# Design review: a nanobody against a carboxymuconolactone decarboxylase family protein

An arginine on one of the target's helices distinguished this site, meeting the nanobody through its charge, its hydrogen-bond donors and its long side chain. The target was a carboxymuconolactone decarboxylase family protein, and the binder was a 124-residue VHH.

Target sequence: MPEQETTPRLAGYLDKQQPDLYATLTHYSQQLVDEADRVGIPRKTLELINYLCSQINGCAFCLDLHHRRALKYGETEQRLSLVAVYREVGLFEAAEVLAMKIAEQITRMSTSRPSAELFAEAREHYSDEQISVICMAAIGINAFNRLSILSEHPVRVAKK

Starting binder sequence: EVQLLESGGGEVQPGGSLRLSCAASGFTVKYAMLSWYRQAPGKQREWVSIIIASDYTKYAESVKGRFTISRDNAKNTLYLQMSSLRAEDTAVYYCARIEFGMWDPDDLGYYIYWGQGTLVTVKP

Structure prediction before any mutation:
């Protein structure tokens, strides 16, 4: 029996079907990177957020992209392999753990609400402005995760 | 098949101007994220400018105020207007299409399509 053939979910990629809406989303991501830089959130921290959210949502395209990008911005293979257990492993700084906790609670918001206690703890390491950018980063990657999953964006085999 | 073909490079005196063109086929420039990169001899390829479908543009700090990215949707062509050229602008200039979303100037991975480049030489 041929079991590999599946019908695509959609007539085409959402980015191709709605190019102007997609362009607005890409503009959001550009402004987010600029704002994170302005308020002093390291790019490495943004990529930890992107990687963790992509892992939780199971977005293969996004996980592959942000793995590569995280390495370019100073991550290591060891730290990335342990992001799923970031709370326990002791390899991440307190600020990084808090950024990832915020991102995780936002991603899982349908299950439970982000706690006021988490944000109070985050204020010990981040300004209110920095916390707002972290939140917007998590929101942004979740939108891209959903777009790529629905569109069935492929992962290309790596070339050396 | 996506293709990008740069033209308009050449030799120019300091303070001079050039316009680079990038003819695109296999996709519509109107809906694309398009960028210029450059590579000087012995250096890493570096980002110059980007334009996205909303005509939002960004420039590397080293070229702000001197270079202008634009596109002509009817001709399916991307442009880079360069003025006040300096010796440090000497490089091979590459047109690039970014296929998917969260663009990053240092992302030289699988999701960027490159032209073959056009040489710009600014004489000493």
């Amino acid at each position: 029996m041929p079991e590999q053939e599946t019908t695509p979910r959609l007539a085409g990629y959402l980015d191709k079907q709605q190019p102007d809406l997609y362009a607005t989303l890409t503009h959001y991501s550009q402004q987010l990177v600029d704002e994170a830089d302005r308020v002093g959130i390291p790019r490495k921290t943004l990529e930890l957020i992107n990687y963790l959210c992509s892992q939780i949502n199971g977005c293969a395209f996004c996980l592959d992209l942000h793995h590569r990008r995280a390495l370019k911005y100073g991550e290591t293979e060891q730290r990335l392999s342990l992001v799923a257990v970031y709370r326990e492993v002791g390899l991440f700084e307190a600020a990084e753990v808090l950024a990832m906790k915020i991102a995780e609670q936002i991603t899982r918001m349908s299950t439970s609400r982000p706690s006021a206690e988490l944000f109070a703890e985050a204020r010990e390491h981040y300004s209110d402005e920095q916390i707002s950018v972290i939140c917007m980063a998590a929101i942004g990657i979740n939108a891209f995760n959903r777009l790529s999953i629905l569109s069935e964006h492929p992962v290309r085999v790596a070339k050396k | 098949e996506v293709q990008l073909l740069e033209s308009g490079g050449g030799e120019v005196q300091p303070g001079g101007s050039l316009r680079l063109s990038c003819a695109a086929s296999g996709f519509t420039v109107k809906y694309a994220m398009l960028s210029w990169y450059r590579q000087a001899p012995g250096k890493q390829r570096e980002w110059v400018s980007i334009i996205i479908a909303s005509d939002y543009t960004k420039y590397a700090e080293s070229v702000k105020g001197r270079f202008t990215i634009s596109r002509d949707n009817a001709k399916n062509t991307l442009y880079l207007q360069m003025s006040s050229l300096r010796a440090e602008d000497t490089a091979v200039y590459y047109c690039a299409r970014i296929e998917f979303g969260m663009w990053d100037p240092d992302d030289l991975g699988y999701y960027i399509y490159w032209g073959q480049g056009t040489l710009v030489t600014v004489k000493p």

All structures and outcomes here were computed, not measured. Numbering ran sequentially along each chain and followed no antibody scheme.

That arginine, R69, initially contacted M102, D104 and D107 in the binder's CDR3. Elsewhere in the loop, F100 lay against target Y13, F61 and H153, while E99, Y110 and Y113 gathered around target R156. A script chose the mutations, and each candidate was built from and compared with the best design so far, called the reference.

## M to E at position 102 and W to Y at position 103

Binder M102 rested against target S29 and F144, with a backbone hydrogen bond to R69, and binder W103 lay against target Q30. For this binder, changing them to glutamate and tyrosine was predicted to hinder binding.

The complex could not be modelled reliably, so the new contacts were unknown. Burying a charge or shrinking the aromatic ring could each have been costly.

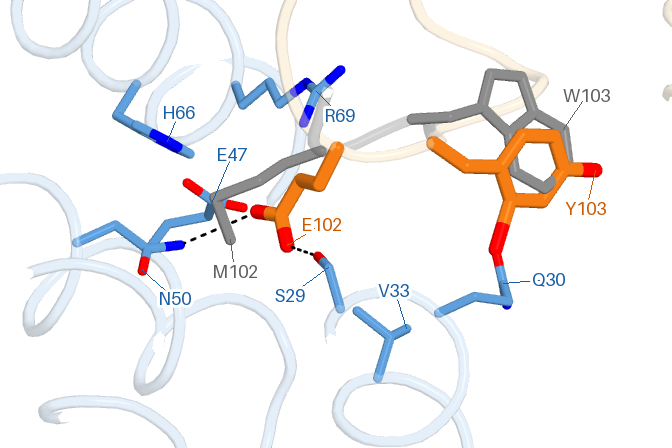
M to E at position 102 and W to Y at position 103 near target S29, Q30 and R69, with old side chains gray, new ones orange and target residues blue. In every panel, a dashed line is a polar contact in that particular model; the description keeps to bonds found in a majority of the models.

## D to Y at position 107 and G to E at position 109

Binder D107 formed salt bridges with target R68 and R69, while binder G109 only grazed R68. With tyrosine and glutamate in their places, predicted binding weakened.

No dependable binding geometry emerged. Removing a carboxylate beside two arginines was a plausible cause, although replacing a flexible glycine might also have strained the loop.

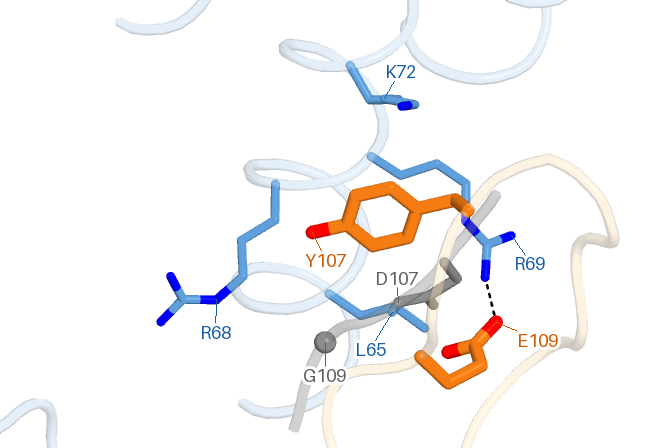
D to Y at position 107 and G to E at position 109, with target L65, R68, R69 and K72.

## E to A at position 99 and M to S at position 102

Binder E99 paired with target R156, and binder M102 contacted target S29, F144 and R69. Following their mutation to alanine and serine, modelled binding was essentially unaltered, and the reference stayed.

A99 had no lasting contact. S102 kept the backbone bond to target R69 and added another hydrogen bond to it. The salt bridge appeared dispensable, and the new bond may have offset the lost methionine packing.

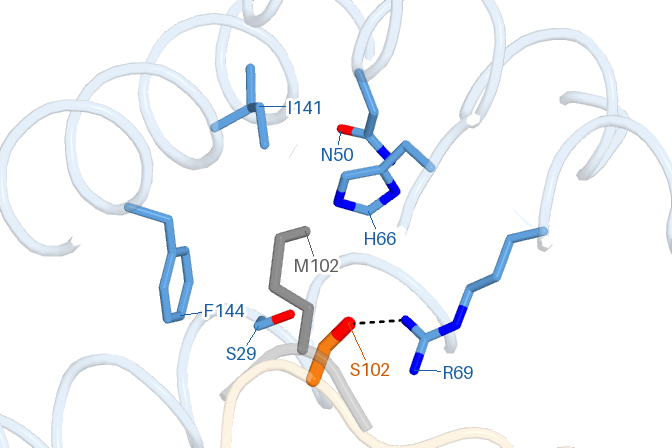
M to S at position 102, with target S29, H66, R69 and F144.

## E to Y at position 99

This candidate replaced only binder E99, the salt-bridge partner of target R156, with tyrosine. The computed verdict was neutral for binding, and the mutation was not kept.

Y99 merely brushed target D15 and Y22. Packing shifted elsewhere: binder F100, for example, gained target L65 and lost Y13. A potentially repulsive approach between binder R97 and target K16 also disappeared. These changes may have balanced out, and again the salt bridge seemed optional.

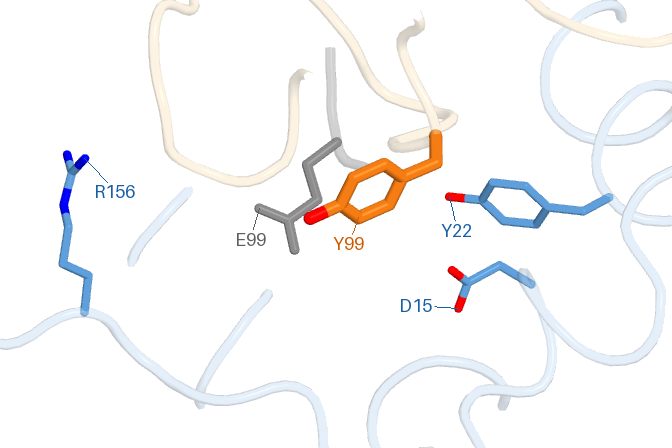
E to Y at position 99, with target D15, Y22 and R156.

## M to G at position 102 and L to P at position 108

Glycine replaced binder M102, which lay against target S29 and F144, and proline replaced binder L108, which had no consistent partner. The predicted consequence for complex formation was a loss.

The binder's placement was too uncertain to read contacts from. Lost packing at 102 or a backbone constrained by proline could have been responsible.

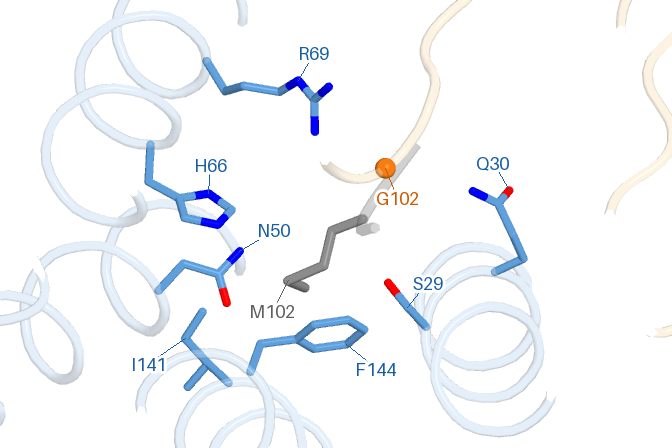
M to G at position 102, with target S29, H66, R69 and F144.

## K to H at position 30

Binder K30, in CDR1, made no persistent contact with the target. For this binder, histidine there was predicted to help binding, and the candidate became the reference.

H30 made no persistent contact either, so direct interactions did not explain the gain. All later candidates carried it.

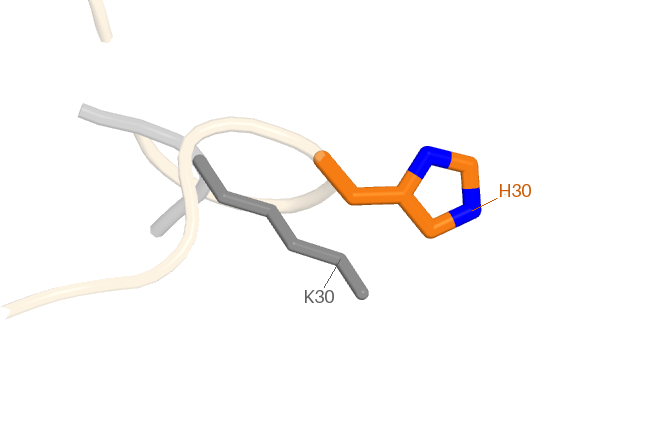
K to H at position 30, with no target residue near enough to be drawn.

## M to G at position 102 and W to F at position 103

In the new reference, binder M102 nestled among target S29, H66, I141 and F144. Binder W103 met target Q30 through packing and a backbone hydrogen bond. With glycine and phenylalanine substituted, modelled binding weakened.

F103 preserved both interactions with target Q30, whereas G102 kept only its backbone bond to target R69. This pointed toward the missing methionine side chain, though the paired mutations could not establish it.

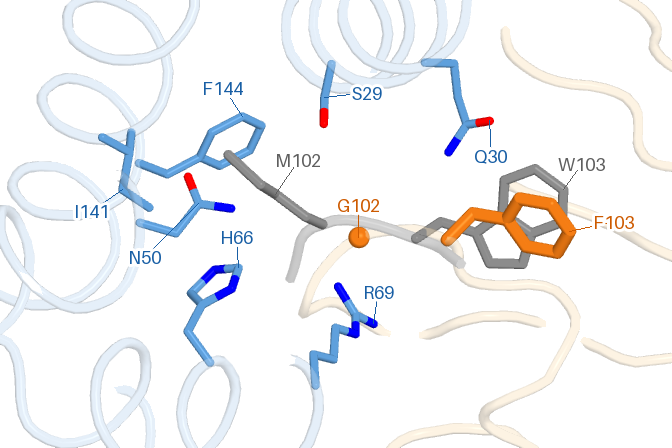
M to G at position 102 and W to F at position 103, with target S29, Q30, H66, I141 and F144.

## W to Y at position 103 and Y to N at position 110

Binder W103 engaged target Q30, while binder Y110 lay against target R68 and R156. Following their mutation to tyrosine and asparagine, predicted binding was reduced.

Y103 only skimmed target S29, Q30 and R69. N110 retained the packing and backbone bond with target R156 but lost R68. Both smaller residues gave up contact, so either could have contributed.

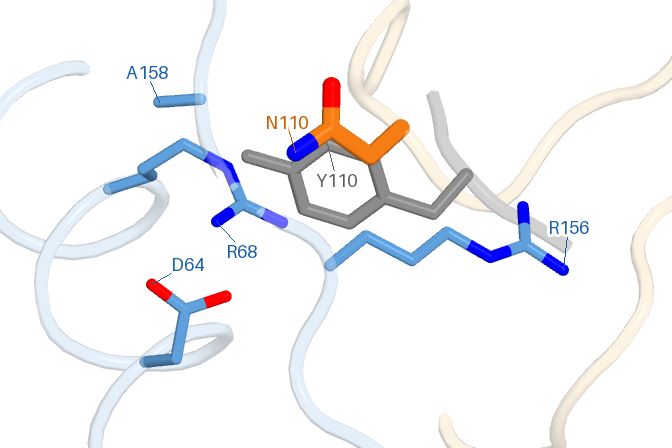
Y to N at position 110, with target D64, R68, R156 and A158.

## M to G at position 102

Here the sole mutation removed the binder side chain lodged among target S29, H66, I141 and F144. The change was computed to destabilize binding.

G102 still bonded to target R69 through its backbone, but the packing vanished, as did the backbone bond from binder W103 to target Q30. New contacts, including a salt bridge from binder D104 to target K72, apparently did not compensate. This pocket seemed to need a side chain, either for contact or to steady the loop.

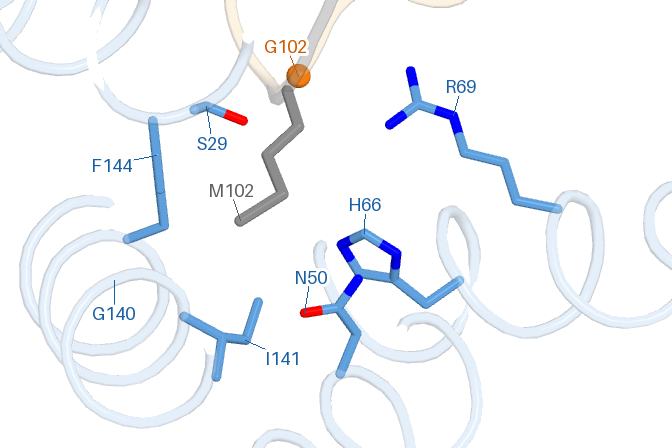
M to G at position 102, with target S29, H66, R69, I141 and F144.

## W to E at position 103

Glutamate replaced binder W103, which leaned on target Q30 and shared a backbone hydrogen bond with it. The expected consequence for complex formation was a large loss.

No trustworthy arrangement of the complex was found. Exchanging a broad aromatic surface for a small charged group probably removed support for this part of CDR3.

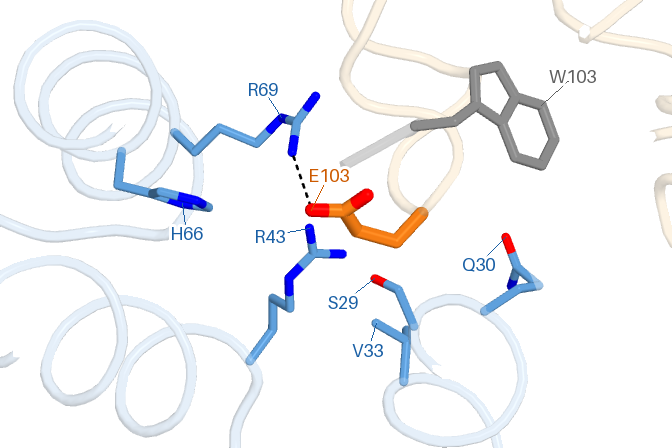
W to E at position 103, with target S29, Q30, R43 and R69.

## A to G at position 53 and D to E at position 106

Binder A53, in CDR2, made glancing contact with target A23, as binder D106 did with target K72 and Y73. For this binder, glycine and glutamate at these positions were predicted to help binding greatly. Both joined H30 in the reference.

G53 lightly touched target P19 and D20, and E106 made a backbone hydrogen bond to target K72. Binder S54 gained hydrogen bonds to target D20, and binder Y111 gained one to the backbone of target R156. Glycine may have let CDR2 settle against the helix, but neither mutation was tested alone.

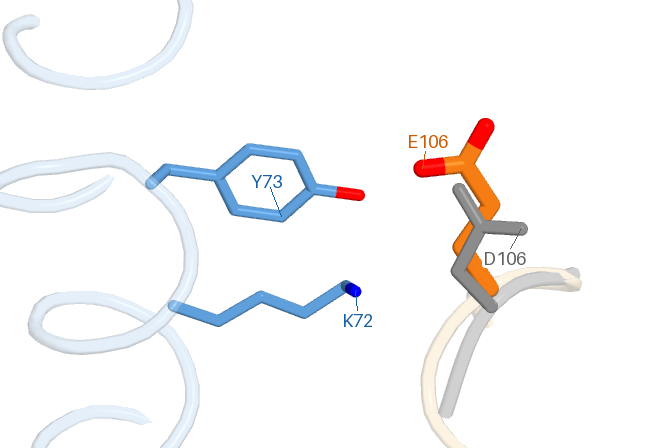
D to E at position 106, with target K72 and Y73.

## M to Q at position 102 and Y to E at position 110

Binder M102 occupied its pocket beside target F144, and binder Y110 covered target R156 and A158. With glutamine and glutamate in their places, computed binding weakened.

Q102 hydrogen-bonded to target S29 and H66 while retaining contact with F144 and R69. E110 kept only the backbone bond to target R156. Because glutamine seemed to fit, the lost tyrosine packing was the likelier cause.

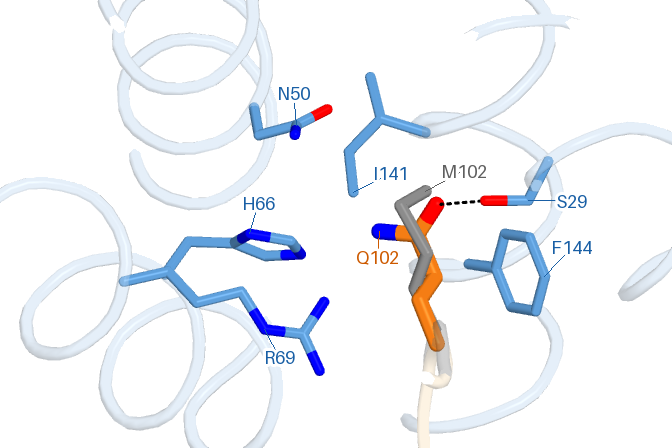
M to Q at position 102, with target S29, H66, R69 and F144.

## Y to S at position 31

Binder Y31 rested against target K16. Following its mutation to serine, predicted binding was about the same, and the reference was retained.

S31 still contacted target K16, suggesting that the aromatic ring added little here.

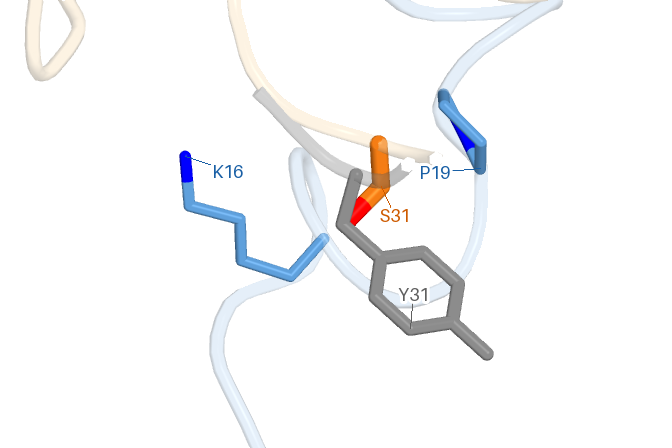
Y to S at position 31, with target K16 and P19.

## W to E at position 103, alongside G53 and E106

In this reference, binder W103 spanned target T26 and Q30, with a backbone bond to the latter. Glutamate was judged strongly destabilizing for modelled binding.

E103 formed a salt bridge with target R69 and touched F144, but binder M102 lost its contacts with target S29, H66 and R69. The acid appeared to disturb its neighbour's seating, and the new charge pair did not seem to repay that or the missing ring.

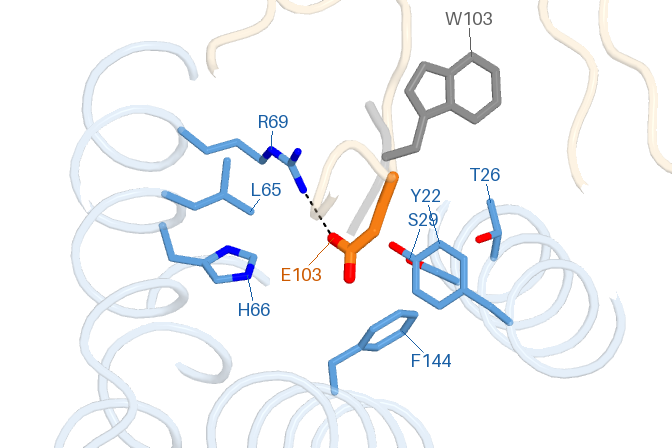
W to E at position 103, with target T26, S29, R69 and F144.

## Y to V at position 31 and M to Q at position 102

Valine replaced binder Y31, which touched target K16, and glutamine replaced binder M102 among target S29, H66, I141 and F144. The pair made no appreciable difference to predicted complex formation and was not kept.

V31 maintained the contact with target K16. Q102 lay against target S29, H66 and F144 and kept the backbone bond to R69. Similar in length to methionine, glutamine apparently suited this partly polar pocket, which strengthened the suspicion that position 110 had caused the earlier loss.

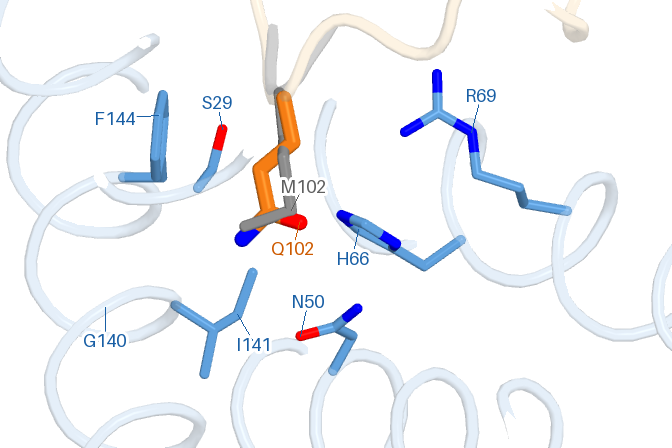
M to Q at position 102, with target S29, H66, I141 and F144.

## The final design and what the target favored

The best design carried K to H at position 30, A to G at position 53 and D to E at position 106. Its predicted binding was far better than that of the start, with moderate confidence in the modelled interface.

Final binder sequence: EVQLLESGGGEVQPGGSLRLSCAASGFTVHYAMLSWYRQAPGKQREWVSIIIGSDYTKYAESVKGRFTISRDNAKNTLYLQMSSLRAEDTAVYYCARIEFGMWDPEDLGYYIYWGQGTLVTVKP

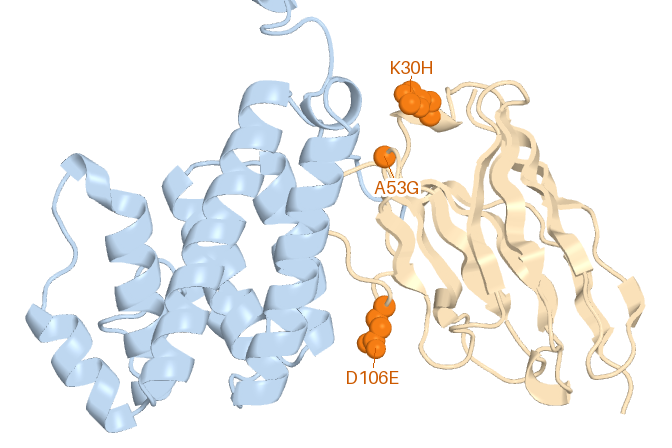
The final complex, with the target pale blue, the binder pale orange and side chains that differ from the start as orange spheres.

The predictions favored an interface carried by CDR3. Binder position 102 needed a side chain that engaged the pocket: methionine served, while glutamine and serine were tolerated in paired mutations. Tryptophan was preferred at 103, against target T26 and Q30, and probably tyrosine at 110, over target R156. Binder acids D104 and D107 complemented target R69, and binder aromatics F100 and Y111 covered target F61, although none of these was tested in isolation.

The models also favored histidine at binder position 30, and G53 together with E106, with binder S54 reaching target D20. Binder positions 31 and 99 were permissive. The predictions argued against glycine at 102, more tentatively against losing the acid at 107, and most strongly against glutamate at 103, even where it could reach the target's arginine.